Biochemist: A phenylalanine in one of the target's loops sits between the heavy and light chains of this antibody Fv. The target is the DUF6970 domain-containing protein from Hanamia caeni.

Its sequence is: MSANASIGAPQSITRYSFHGKTVYYLKSACCDKYNIVYDSACNLLGFPDGGFTGKGDGKMVDFHREATDGKIVWKKE

The starting Fv is: VH: QVQLQQSGPELVKPGASVKISCKASGYSSTFYIMSWVKQRPGEGPEWIGRIASYNGDTSSTGKFKDKATLTADKSSNTAYIHLSSLTSEDSAVYFCAREDLLTDDFYWGQGTTLTVSS VL: DIQMTQSPASLSASVGEAVTITCRLSENLDNNVAWYQQKQGKSPQLLVYRASNLYEGVPSRFSGSGSGTQFSLKINSLQPEDFGTYYCQHDYNNINTFGGGTKLEIK

Structural biologist: That is the target's Phe52, numbering each chain sequentially rather than by an antibody scheme. All the structures and binding changes here are computed, not measured.

Biochemist: Would heavy-chain A52I with L102I be considered affinity-maturing?

Structural biologist: Yes, predicted affinity rises greatly, and this becomes the incumbent. Ala52 in CDR-H2 has no consistent partner, whereas isoleucine reaches the target's Asp57 and Lys59. In CDR-H3, Ile102 keeps leucine's contact with target Phe47 but loses Ile7. Target Asp57 also gains packing from heavy-chain Ile33 and loses it from Tyr54. Filling space at position 52 plausibly helps, but neither mutation is isolated.

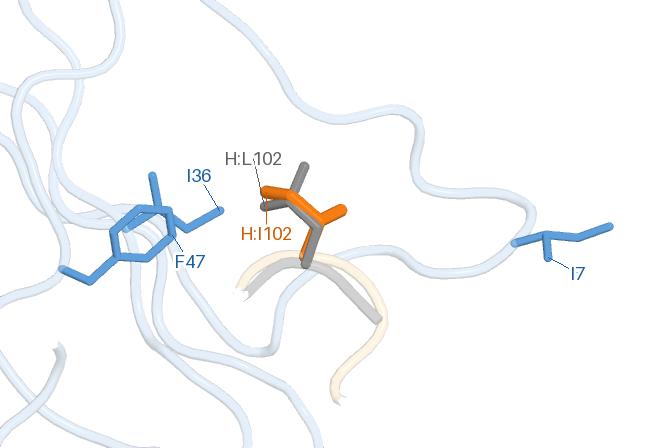
Heavy-chain L102I near target Ile7, Ile36 and Phe47, with the old side chain gray, the new one orange and target residues blue. Only one of the repeated predictions is pictured each time, with dashes for its possible hydrogen bonds; some don't hold up in repeat predictions, and the text doesn't count them.

Biochemist: Does light-chain Y55F improve binding, or is it a liability?

Structural biologist: Neither; it's predicted to be neutral, so the incumbent stays. Either ring at this CDR-L2 position rests against target Phe52, suggesting that the hydroxyl adds little.

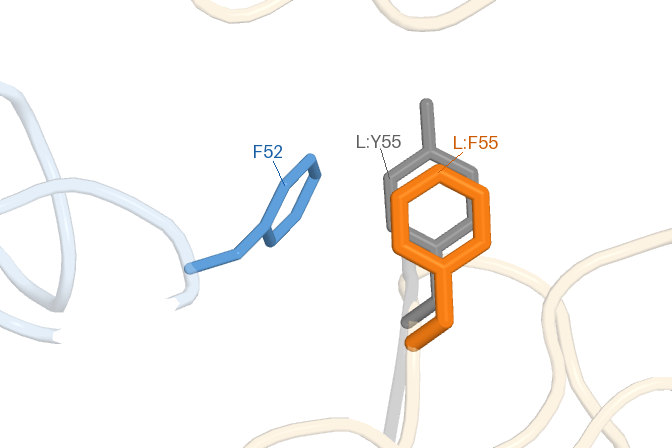
Light-chain Y55F beside target Phe52.

Biochemist: True or false: light-chain D30Y with Y55L makes a weaker binder.

Structural biologist: True, predicted binding weakens, and both are dropped. Asp30 in CDR-L1 forms a salt bridge with target Lys55, while tyrosine finds no lasting partner. Leu55 still meets target Phe52. Light-chain Arg50 gains packing against that ring but loses its hydrogen bond to the target's Gly51 backbone. The cost could come from either mutation or both.

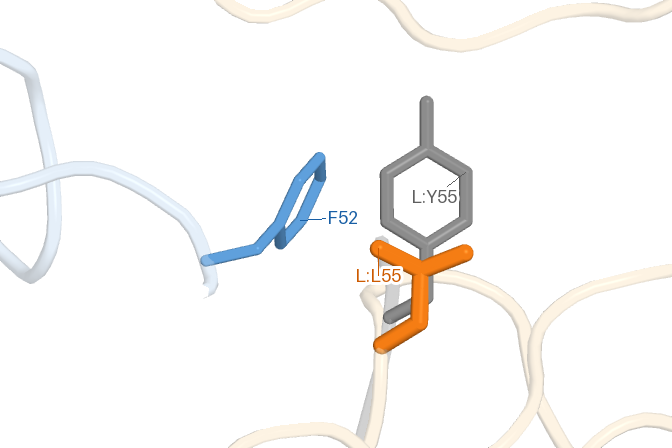
Light-chain Y55L beside target Phe52.

Biochemist: What is the impact of heavy-chain Y54K with D100R on binding strength?

Structural biologist: Predicted strength falls sharply, so the incumbent stands. Tyr54 in CDR-H2 covers the target's Leu44 and Phe47 and hydrogen-bonds to its Asp57, while Asp100 in CDR-H3 only grazes target Tyr34. The variant cannot be placed reliably, so its contacts are unknown. Lysine may suit that hydrophobic patch poorly, but the charge reversal at position 100 could also matter.

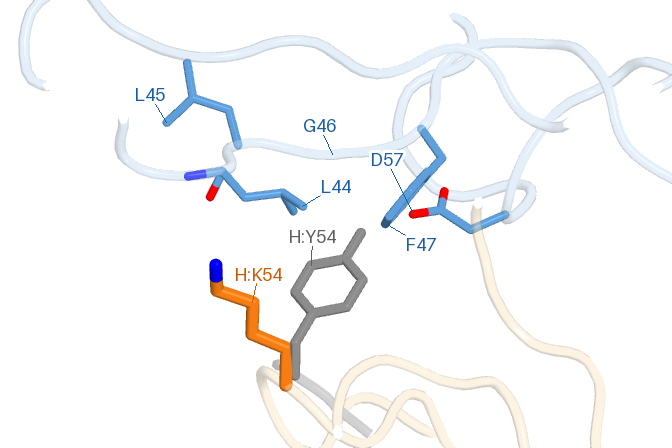
Heavy-chain Y54K, laid onto the earlier design's pose, near target Leu44, Phe47 and Asp57.

Biochemist: Does heavy-chain S28T with light-chain N32I show enhanced affinity over the incumbent?

Structural biologist: Yes, modelled affinity is enhanced, and both carry forward. Position 28 in CDR-H1 makes no persistent contact with either side chain. In CDR-L1, Asn32 touches target Thr53, and isoleucine extends that contact to Lys55. Threonine's methyl group and lysine's carbon chain can both accommodate a nonpolar neighbor. That makes N32I the likelier contributor, though the pair is not separated.

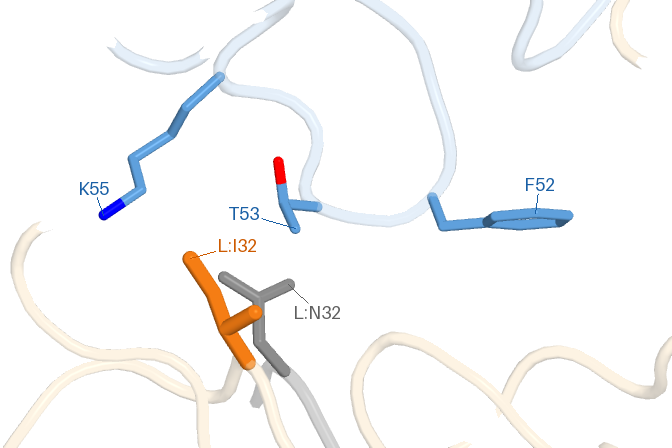
Light-chain N32I near target Phe52, Thr53 and Lys55.

Biochemist: Would light-chain Y55F make this new incumbent better?

Structural biologist: Probably not; predicted binding looks unchanged, and tyrosine stays. The ring again meets target Phe52. The salt bridge from light-chain Asp30 to target Lys55 disappears without evident cost, hinting that it is not essential here.

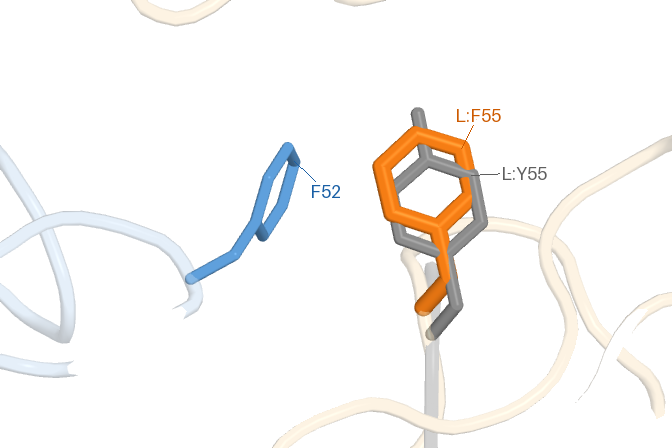
Light-chain Y55F next to target Phe52.

Biochemist: Would heavy-chain I52L count as affinity maturation?

Structural biologist: No, computed affinity stays flat, and isoleucine remains. Leucine reaches the same target residues, Asp57 and Lys59, although heavy-chain Ile33 loses contact with that aspartate. Either aliphatic shape seems to serve.

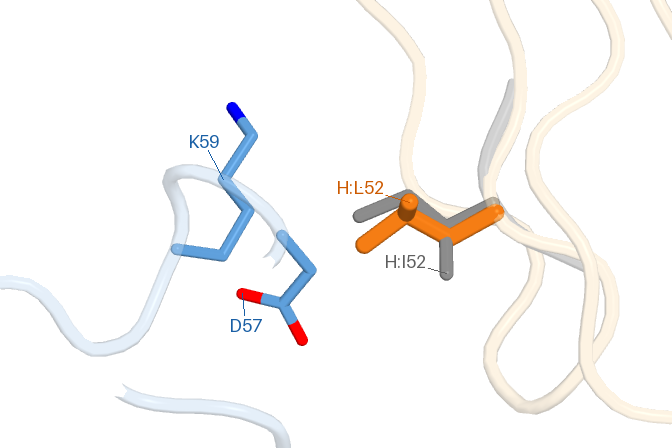
Heavy-chain I52L beside target Asp57 and Lys59.

Biochemist: Is heavy-chain D104M an improvement or a liability?

Structural biologist: It improves predicted binding and joins the incumbent. Asp104 in CDR-H3 lies against target Lys33, forms a salt bridge with it and hydrogen-bonds to the target's Tyr34 backbone. Methionine gives up those polar bonds but nestles among target Asp32, Lys33, Tyr34, Gly51 and Phe52. Elsewhere, heavy-chain Phe31 gains contact with target Phe47, and light-chain Arg50 loses its hydrogen bond to the target's Phe52 backbone.

I infer that a flexible, nonpolar side chain filling this space is worth more than the charge pair, which must pay to shed its surrounding water.

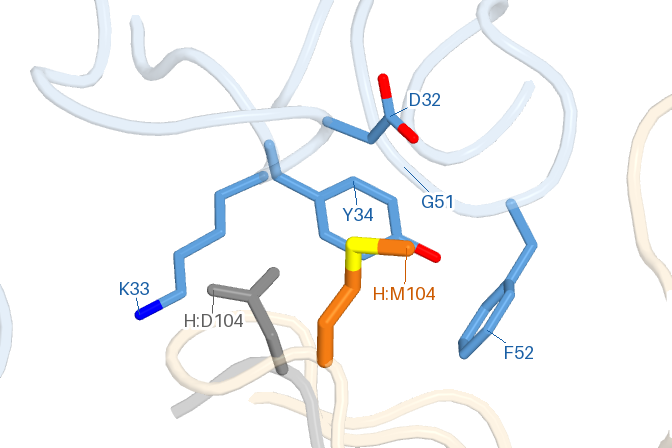
Heavy-chain D104M among target Asp32, Lys33, Tyr34, Gly51 and Phe52.

Biochemist: True or false: heavy-chain F31I with I102T weakens binding.

Structural biologist: False; predicted binding barely shifts, and neither is adopted. Isoleucine at position 31 in CDR-H1 keeps phenylalanine's contacts with target Leu44 and Phe47. Ile102, which in the incumbent touches target Ile7 and Phe47, gives way to a threonine that just brushes Ile7. Both positions appear tolerant, unless opposing effects cancel.

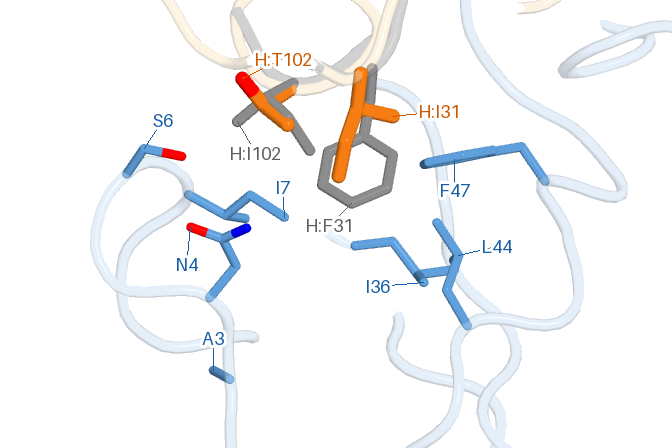
Heavy-chain F31I and I102T near target Ile7, Ile36, Leu44 and Phe47.

Biochemist: How does heavy-chain Y54F with F106L affect binding strength?

Structural biologist: Modelled strength is essentially unaffected, so the incumbent holds. Phe54 loses the hydrogen bond to target Asp57, but still covers Leu44 and Phe47 and adds Gly46. In CDR-H3, leucine takes over Phe106's contact with target Phe52. Keeping nonpolar contact at both places may be enough.

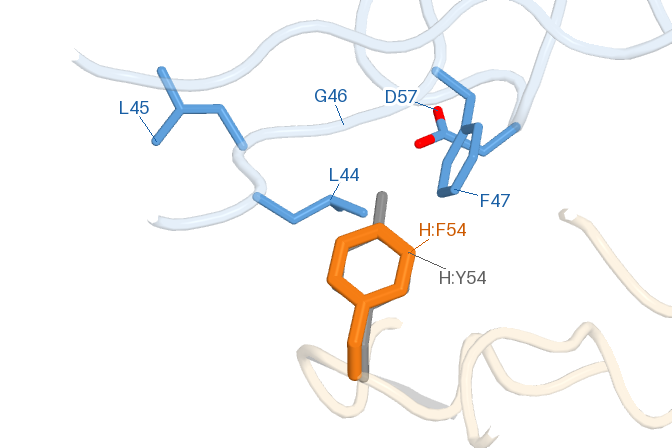
Heavy-chain Y54F near target Leu44, Gly46, Phe47 and Asp57.

Biochemist: Does heavy-chain Y54E with light-chain N94T show enhanced affinity?

Structural biologist: No, predicted affinity is greatly diminished, and both are discarded. Glu54 hardly reaches target Leu44 and loses tyrosine's contacts with Phe47 and Asp57. In CDR-L3, Thr94 still touches target Gly58 but lacks asparagine's hydrogen bond to its backbone. Position 54 seems to prefer a ring to a charge of either sign, although every substitution there comes with a second mutation.

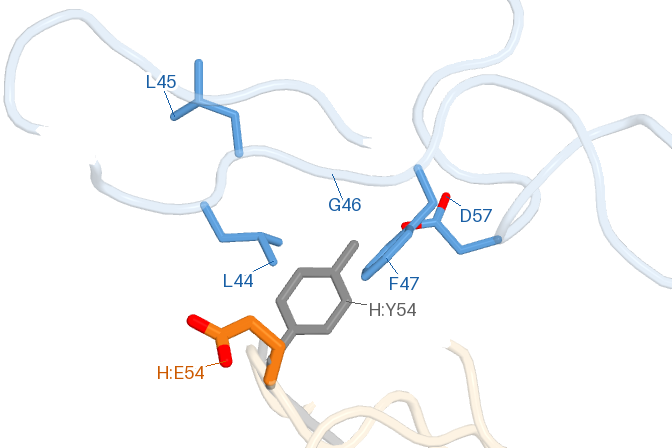
Heavy-chain Y54E near target Leu44, Phe47 and Asp57.

Biochemist: Would heavy-chain I33F make the binder better?

Structural biologist: Probably not; it looks worse in the prediction, so isoleucine stays. Both side chains at this CDR-H1 position contact target Asp57. With phenylalanine, however, heavy-chain Arg50 loses its hydrogen bond to that residue's backbone, and heavy-chain Ile52 loses contact with it too. The larger ring may crowd its neighbors.

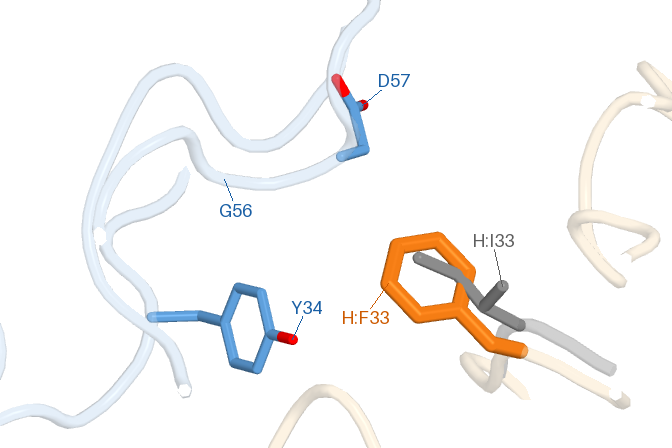
Heavy-chain I33F near target Tyr34, Gly56 and Asp57.

Biochemist: Is heavy-chain E99F an affinity-maturing change?

Structural biologist: No, it erodes predicted affinity and is set aside. Glu99 in CDR-H3 lies against target Tyr34 and Phe52 and hydrogen-bonds to the tyrosine. Phenylalanine retains only the Phe52 contact. Heavy-chain Arg50 again loses its backbone bond to target Asp57, and a new salt bridge from heavy-chain Asp57 to target Lys59 does not compensate. Despite its aromatic surroundings, this position seems to want a hydrogen-bond acceptor.

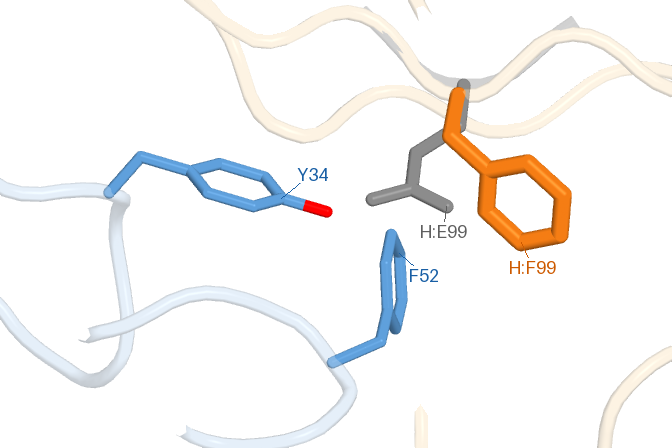
Heavy-chain E99F beside target Tyr34 and Phe52.

Biochemist: Does heavy-chain I33G with T58Q help binding, or is it a liability?

Structural biologist: It's a predicted liability, and the incumbent is kept. Glycine gives up Ile33's contact with target Asp57. In CDR-H2, Thr58 only skims target Lys59, while Gln58 makes a backbone hydrogen bond with it. Heavy-chain Tyr54 gains target Gly46, but heavy-chain Ile52 loses packing against target Asp57, as does heavy-chain Glu99 against target Tyr34. Glycine may leave too little support where phenylalanine brings too much bulk, though T58Q could share the blame.

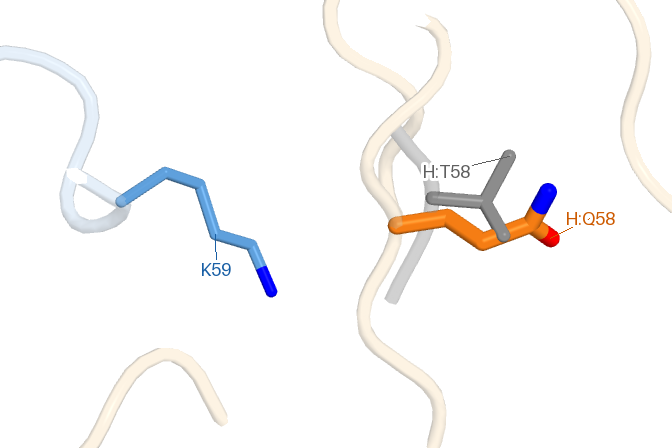
Heavy-chain T58Q beside target Lys59.

Biochemist: True or false: heavy-chain T58I with light-chain Y49R makes a weaker binder.

Structural biologist: True, it is predicted to be much weaker, and neither is kept. Ile58, like threonine, scarcely meets target Lys59. The framework residue Tyr49 lies against target Asp32 and Phe52 and hydrogen-bonds to the aspartate. Arginine keeps both partners and swaps that bond for a salt bridge, so the contacts don't explain the drop. Losing the ring or adding a positive charge beside light-chain Arg50 might be costly, but T58I cannot be excluded.

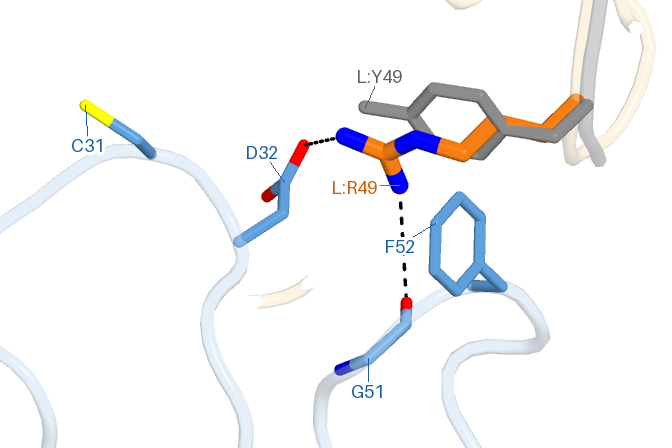
Light-chain Y49R near target Asp32, Gly51 and Phe52.

Biochemist: Which design comes out best overall?

Structural biologist: The one carrying heavy-chain S28T, A52I, L102I and D104M with light-chain N32I. It is predicted to bind far better than the start, with a confidently modelled interface.

Its sequence is: VH: QVQLQQSGPELVKPGASVKISCKASGYTSTFYIMSWVKQRPGEGPEWIGRIISYNGDTSSTGKFKDKATLTADKSSNTAYIHLSSLTSEDSAVYFCAREDLITMDFYWGQGTTLTVSS VL: DIQMTQSPASLSASVGEAVTITCRLSENLDNIVAWYQQKQGKSPQLLVYRASNLYEGVPSRFSGSGSGTQFSLKINSLQPEDFGTYYCQHDYNNINTFGGGTKLEIK

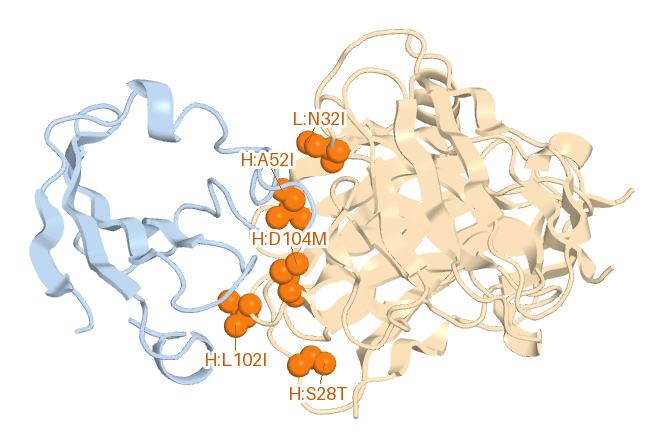
The whole final complex, with the target pale blue, the binder pale orange and side chains that differ from the start as orange spheres.

Biochemist: So what does this target want from a binder?

Structural biologist: The predictions favor enclosing its Phe52 with nonpolar and aromatic side chains: methionine at heavy-chain 104, phenylalanine or perhaps leucine at heavy-chain 106, tyrosine at light-chain 49, and tyrosine or phenylalanine at light-chain 55. Its Leu44 and Phe47 patch suits a ring at heavy-chain 54, with more latitude at heavy-chain 31 and 102. Medium-sized aliphatic residues fit at heavy-chain 33 and 52 around its Asp57, and at light-chain 32 beside its Thr53 and Lys55.

The predictions also favor keeping heavy-chain Glu99 bonded to target Tyr34, and heavy-chain Arg50 to the target's Asp57 backbone. They argue against a bulky ring at heavy-chain 33 or 99. Less certainly, since these come from paired mutations, they discourage charge at heavy-chain 54, glycine at heavy-chain 33 and arginine at light-chain 49. On this surface, an added salt bridge is no guarantee of stronger predicted binding.